# Nanobody design review: a bacterial SRPBCC family protein

Target sequence: MNSKTLACVVSAPKEKVFRYLSNIENLPKWATEFCHELKVVDGKYKVLTCPAAGNMEVFFRIQADEKTGVIDMLAGPTEDQMAVFPTRVVELPGGSSAFIFTMFQPPGLPDEQFQAQYESLKKEFENLEREFGQK

Starting nanobody: QVQLQESGGGLVQAGGSLRLSCAASGSTIANAAVGWYRQAPGKQREFVAISMFFGVESAGSVKGRFTISRDNAKNTVYLQMNSLEPEDTAVYYCNVIIDFVKYWGQGTQVTVSA

Structure prediction before any mutation:
């Protein structure tokens, strides 16, 4: 199983970066290759995905723990079948932070499609760098 | 106009395997969500597996036995079904989501005998 990890370093304290990313209402502001629209249906968050992410409606949920900086992002076609995207915000010297995001290539996903997913995440990380300032 | 054609169904003994294919025409399936559903007689159509841009998911009842895959160059979706059980007997439908529209195939029958 192939994996790719992206990280960006931003000029902001961990608490500020964690709160921004763990607040689902901010998803459309930074996840611009994935989230075309965030909406609430029957008290549940759903994402209408962008063309690069298949133009579909998915359930979306965030499970976050501020003590560890872990932010698990969950997306899927049903509430019971969700892919998990493990992420973490870590503190760095000088009032900086890193955001770390690991992707996995599931069986049956073509290599070129997995590479496109990686390129999309790279573009989204540019939004985070603009939001907080790059070191 | 998007059209989907399933094939590869048939009769198989319990414990056997089948590979279903779904050929798409009228649009590319690259980046599209592609999936398989099934309907047994007298039951509602139920989710089997989906391949999305960002992940692959399967119903709990088929996890570890069924694998969805795709060949974007052939514009084709597959379902590898292993360790088949009589409870897997159903008509299997592929679907593709293109521009928020779900397209369905005509279905292919899978029958698993004891």
């Amino acid at each position: 199983m192939n994996s790719k990890t992206l990280a960006c370093v931003v000029s902001a304290p961990k608490e500020k970066v964690f709160r921004y990313l763990s607040n689902i209402e901010n998803l459309p502001k930074w996840a611009t290759e994935f989230c075309h629209e965030l909406k609430v249906v029957d008290g549940k968050y759903k994402v209408l995905t962008c063309p690069a992410a298949g133009n579909m409606e998915v359930f979306f949920r965030i499970q976050a723990d501020e003590k560890t900086g872990v932010i698990d992002m969950l997306a899927g076609p049903t509430e019971d079948q969700m892919a998990v995207f493990p992420t973490r915000v870590v503190e760095l010297p000088g009032g900086s932070s890193a955001f770390i995001f690991t992707m996995f290539q599931p069986p049956g996903l073509p290599d070129e499609q997995f590479q496109a997913q990686y390129e999309s995440l790279k573009k989204e990380f540019e939004n985070l760098e603009r939001e907080f300032g790059q070191k | 106009q998007v059209q989907l054609q399933e094939s590869g169904g048939g009769l198989v003994q319990a414990g056997g395997s089948l590979r279903l294919s779904c050929a798409a025409s009228g649009s590319t399936i690259a980046n599209a969500a592609v999936g398989w559903y099934r309907q047994a007689p007298g039951k509602q159509r139920e989710f089997v597996a989906i391949s999305m841009f960002f992940g692959v998911e399967s119903a709990g009842s088929v996890k570890g036995r069924f694998t969805i895959s795709r060949d974007n160059a052939k514009n084709t979706v597959y379902l590898q079904m292993n360790s088949l059980e009589p409870e897997d007997t159903a008509v299997y439908y592929c679907n593709v989501i293109i521009d928020f529209v779900k397209y369905w195939g005509q279905g292919t029958q899978v029958t698993v005998s004891a």

The site spanned the target's Pro51–Met56 loop, the stretch from Ala75 to Phe85, the Pro106–Leu109 loop and a helix bearing Gln113 and Gln117. The nanobody engaged it mainly through CDR2 and CDR3. Residues are numbered sequentially along each chain, without an antibody scheme.

All structures and outcomes here were computed; none was measured. Each variant was made from the baseline, the best design so far, and compared with it.

## The CDR2 aromatic pair

Under Phe54→Thr, the predicted interface became far weaker. In CDR2, Phe54 had packed against target Phe34, Val58, Ala75 and Phe85. The variant yielded no reliable pose, but a small, polar threonine probably could not cover this hydrophobic patch.

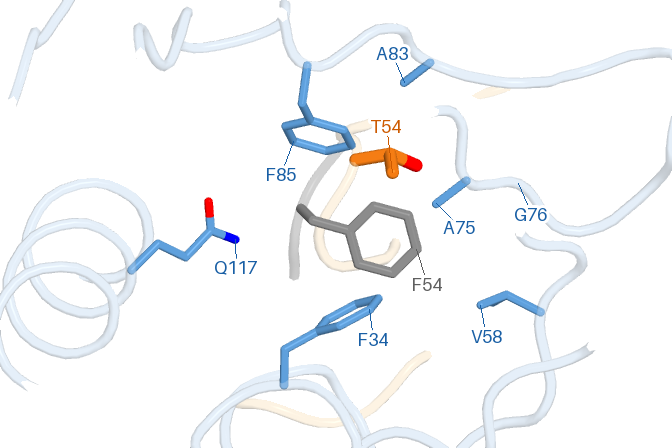
Phe54→Thr near target Phe34, Val58, Ala75 and Phe85, with the old side chain gray, the new one orange and target residues blue. Only one of the repeated predictions is pictured each time, with dashes for its possible hydrogen bonds; only those that persist from model to model count as bonds in the text.

Phe53→Arg was predicted to lower affinity sharply. The ring had rested on target Ala52, Ala53, Ala116 and Gln117. Again the complex could not be modelled with confidence; a charged group may have been costly to bury against those alanines.

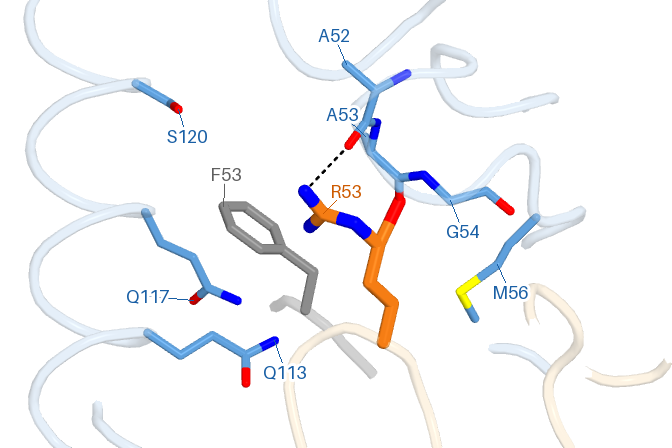
Phe53→Arg near target Ala52, Ala53, Gln113 and Gln117.

## The CDR1 edge

For Asn31→His, the computed verdict was an equivalent binder. Asn31 had only grazed target Pro51–Gly54 and Gln113, and histidine stayed just as peripheral. Binder Arg70 picked up packing on Gln113, but the baseline stood.

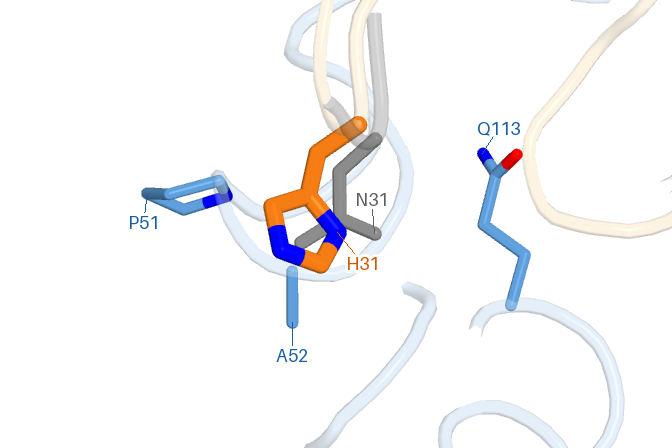
Asn31→His beside target Pro51, Ala52 and Gln113.

The substitution Asn31→Gln brought essentially no change in predicted binding. The longer amide still only brushed the target loop, suggesting that little depended on this position. Binder Met52 gained contact with target Gly76, while binder Asn72 lost its hydrogen bond to Gln113.

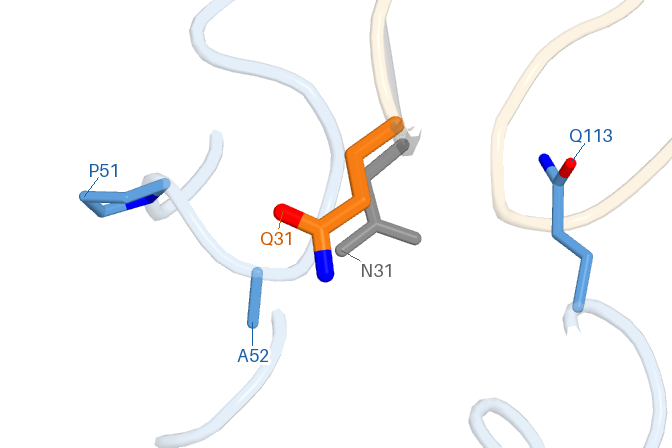
Asn31→Gln beside target Pro51, Ala52 and Gln113.

## The middle of CDR2

Phe54→Tyr was a large loss for predicted binding. No dependable pose emerged to show what became of the ring's contacts. Since tyrosine adds only a hydroxyl, the patch around target Phe34, Val58 and Phe85 may have lacked room for it or disfavored its polarity.

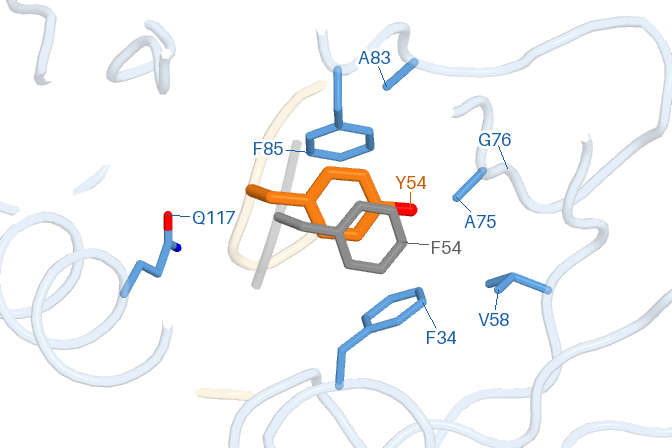
Phe54→Tyr near target Phe34, Val58, Ala75 and Phe85.

Under Gly55→Met, the modelled interface grew stronger. Glycine had scarcely reached target Pro106, whereas methionine packed against Pro77, Gln81, Met82 and Ala83. Binder Phe54 also reached Ala83, and the Phe53 backbone hydrogen-bonded to target Gln117. Filling unused space with a flexible, nonpolar chain apparently outweighed contacts lost by binder Glu57, Ser69 and Asn72. This variant became the baseline.

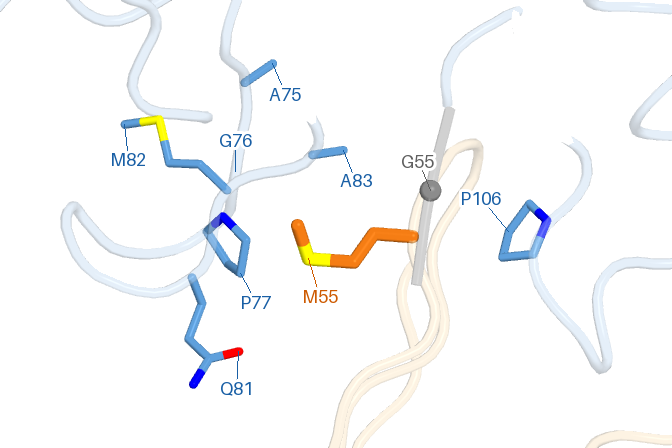
Gly55→Met among target Pro77, Gln81, Met82 and Ala83.

## The CDR3 contact

Phe100→Tyr was predicted to enhance affinity. Tyrosine kept the packing on target Leu48, Asn55 and Met56, along with the backbone-to-backbone hydrogen bond to Asn55. It added a hydrogen bond to the backbone of target Thr49, so the hydroxyl probably helped by finding a partner without disturbing the ring. Tyr100 joined Met55 in the baseline.

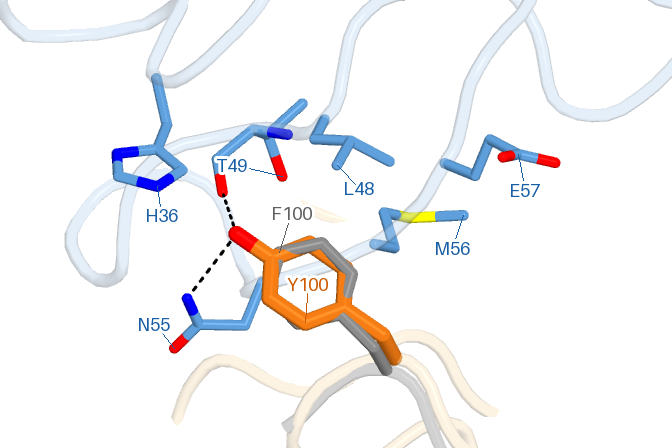
Phe100→Tyr beside target Leu48, Thr49, Asn55 and Met56.

## Side-chain shape in CDR2 and CDR3

For Phe53→Pro, the computed verdict was an impaired binder. Proline still touched target Ala52, Ala53 and Gln117 and added Gly54, but the backbone hydrogen bond to Gln117 disappeared. Binder Phe54 lost target Ala75 and Gly76, and Met52 traded Pro77 for Val58. Proline's constrained backbone may have distorted CDR2, and the substitution was dropped.

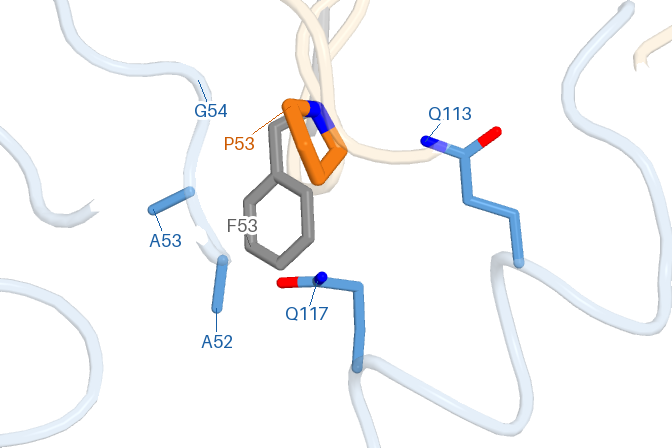
Phe53→Pro beside target Ala52, Ala53, Gly54 and Gln117.

The substitution Phe54→Val produced a steep decline in predicted binding. Valine kept target Phe85 but left Ala75, Gly76 and Ala83 for Met103, Leu109 and Gln117, while neighboring binder residues also changed partners. Hydrophobicity alone seemed insufficient without the ring's size and shape.

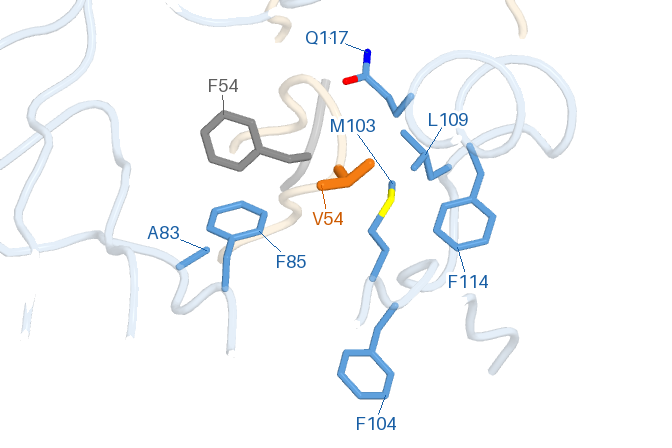
Phe54→Val near target Phe85, Met103, Leu109 and Gln117.

Tyr100→Ser was a major loss for modelled binding. Serine made a hydrogen bond to target Asn55 but gave up the ring's packing, the bond to Thr49 and the backbone pairing. Binder Phe53 also lost its bond to Gln117. A hydroxyl was apparently no substitute for the ring that carried it.

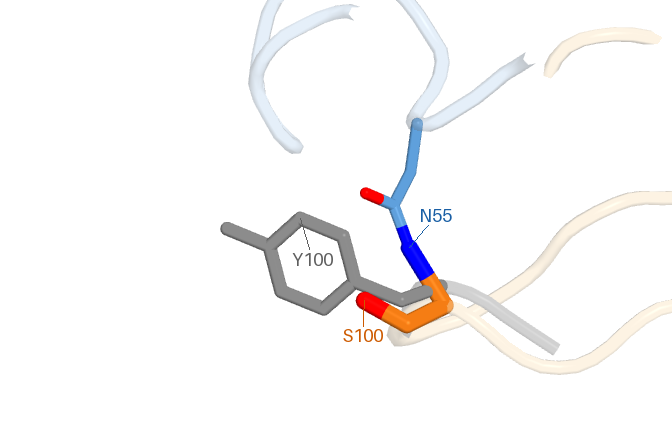
Tyr100→Ser beside target Asn55, with the old binder laid onto the new pose.

## CDR2 toward the helix and the Pro106 loop

Under Phe53→Ile, the predicted interface was about as strong as before. Isoleucine packed on target Ala53 and Gln117, losing Ala52 and the backbone hydrogen bond. Binder Asn31 formed hydrogen bonds to Gln113 and the Pro51 backbone, perhaps compensating. A bulky aliphatic side chain thus seemed tolerable, but the baseline kept Phe53.

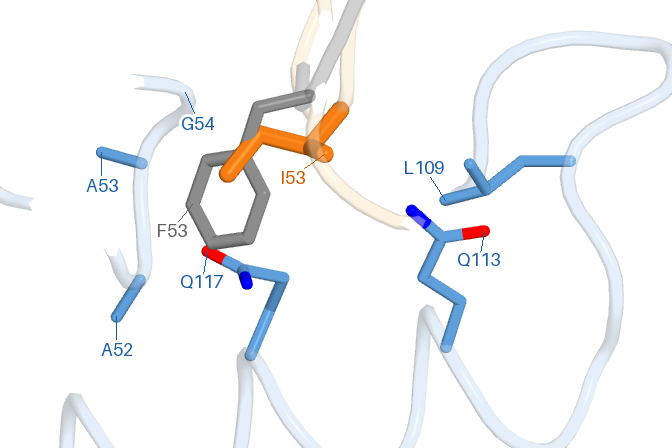
Phe53→Ile beside target Ala52, Ala53 and Gln117.

Phe53→Asn was predicted to lower affinity. Asparagine preserved the backbone hydrogen bond to target Gln117 but none of the ring's packing. Set beside isoleucine, this suggested that nonpolar contact mattered more here than that bond.

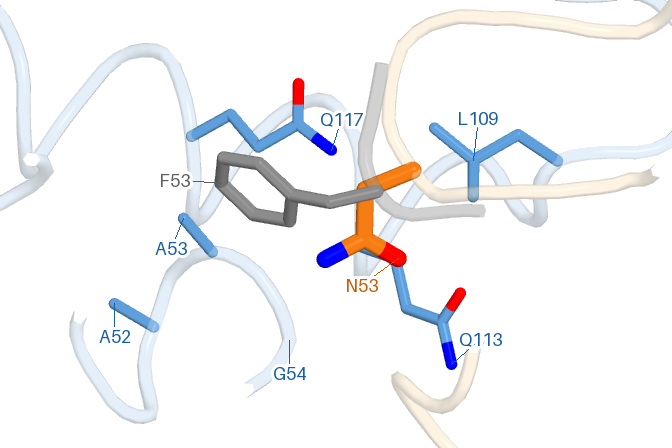
Phe53→Asn beside target Ala52, Ala53 and Gln117.

For Val56→Thr, the computed verdict was a weaker binder. Valine had packed on target Pro106 and Leu109; threonine instead packed on Pro107 and hydrogen-bonded to its backbone. Binder Asn72 regained its bond to Gln113, while Phe53 traded target Ala52 for Phe34. The polar gains probably did not repay the lost hydrophobic contact, and Val56 stayed.

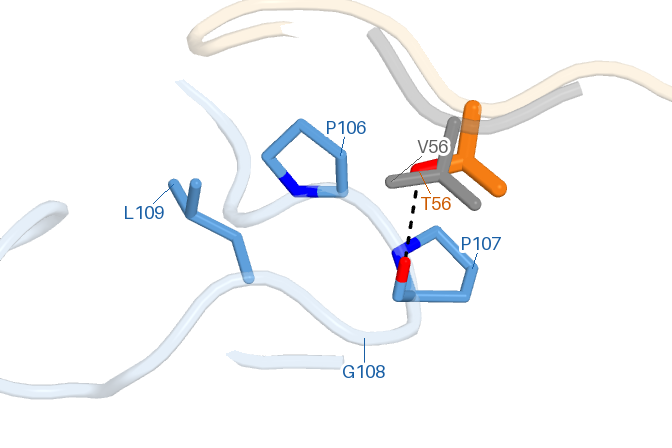
Val56→Thr against the target's Pro106–Leu109 loop.

## The CDR2 rings in the Met55, Tyr100 background

The substitution Phe54→Tyr, repeated on this baseline, brought a decline in predicted binding, though a smaller one than before. Tyrosine still packed on target Ala75, Ala83 and Phe85, and exchanged packing on Gly76 for a hydrogen bond to its backbone. Binder Met55 lost target Gln81. Even with a partner, the hydroxyl seemed a poor fit, although the contacts only partly explained the decline.

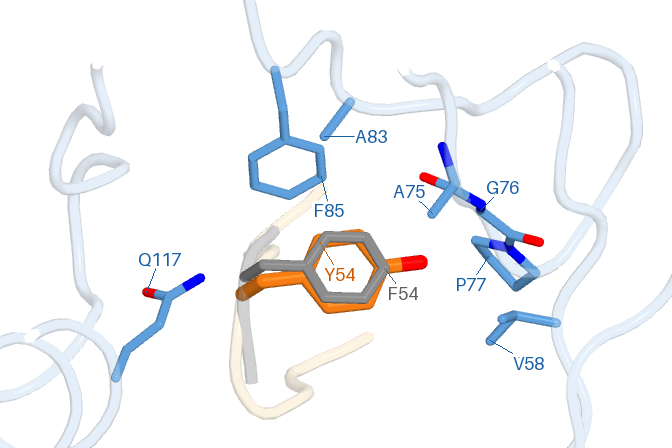
Phe54→Tyr near target Ala75, Gly76, Ala83 and Phe85.

Phe53→Tyr was a gain for predicted binding. Tyrosine retained the packing on target Ala52, Ala53 and Gln117 and extended it to Gln113. Its backbone now hydrogen-bonded to Gln113 as well as Gln117. No bond from the hydroxyl itself was evident, so the benefit may have come from better seating against the helix. The substitution was kept.

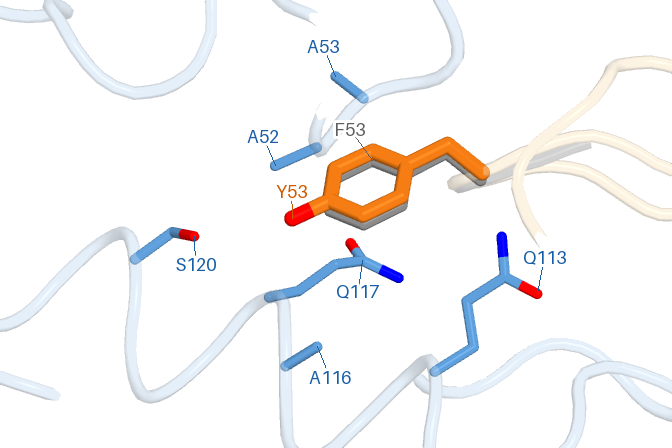
Phe53→Tyr beside target Ala52, Ala53, Gln113 and Gln117.

## The resulting interface

The best design combined Phe53→Tyr, Gly55→Met and Phe100→Tyr. Its interface was modelled with confidence, and its predicted binding was far better than that of the starting nanobody.

Final nanobody: QVQLQESGGGLVQAGGSLRLSCAASGSTIANAAVGWYRQAPGKQREFVAISMYFMVESAGSVKGRFTISRDNAKNTVYLQMNSLEPEDTAVYYCNVIIDYVKYWGQGTQVTVSA

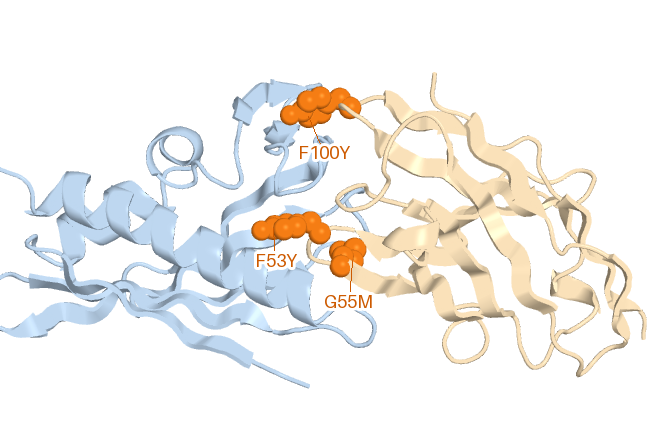
The whole final complex, with the target pale blue, the binder pale orange and the side chains that differ from the start as orange spheres.

## What the target wants

The predictions favored a largely hydrophobic CDR2. Binder position 54 needed phenylalanine against target Phe34, Val58, Ala75 and Phe85; threonine, valine and tyrosine all fell short. Position 53 suited a bulky, uncharged side chain between the target's alanines and its helix, with tyrosine best and phenylalanine or isoleucine acceptable. Methionine at 55 filled the space by target Pro77 and Gln81–Ala83, and position 56 preferred valine to threonine near Leu109.

In CDR3, the predictions favored an aromatic ring at 100 over target Leu48, Asn55 and Met56, ideally a tyrosine reaching the Thr49 backbone. CDR1 position 31 was indifferent to the substitutions tried.

The models argued against shrinking the rings at 54 and 100, placing arginine, asparagine or proline at 53, and trading packing for a hydrogen bond. An added hydroxyl was favored only where the existing packing survived.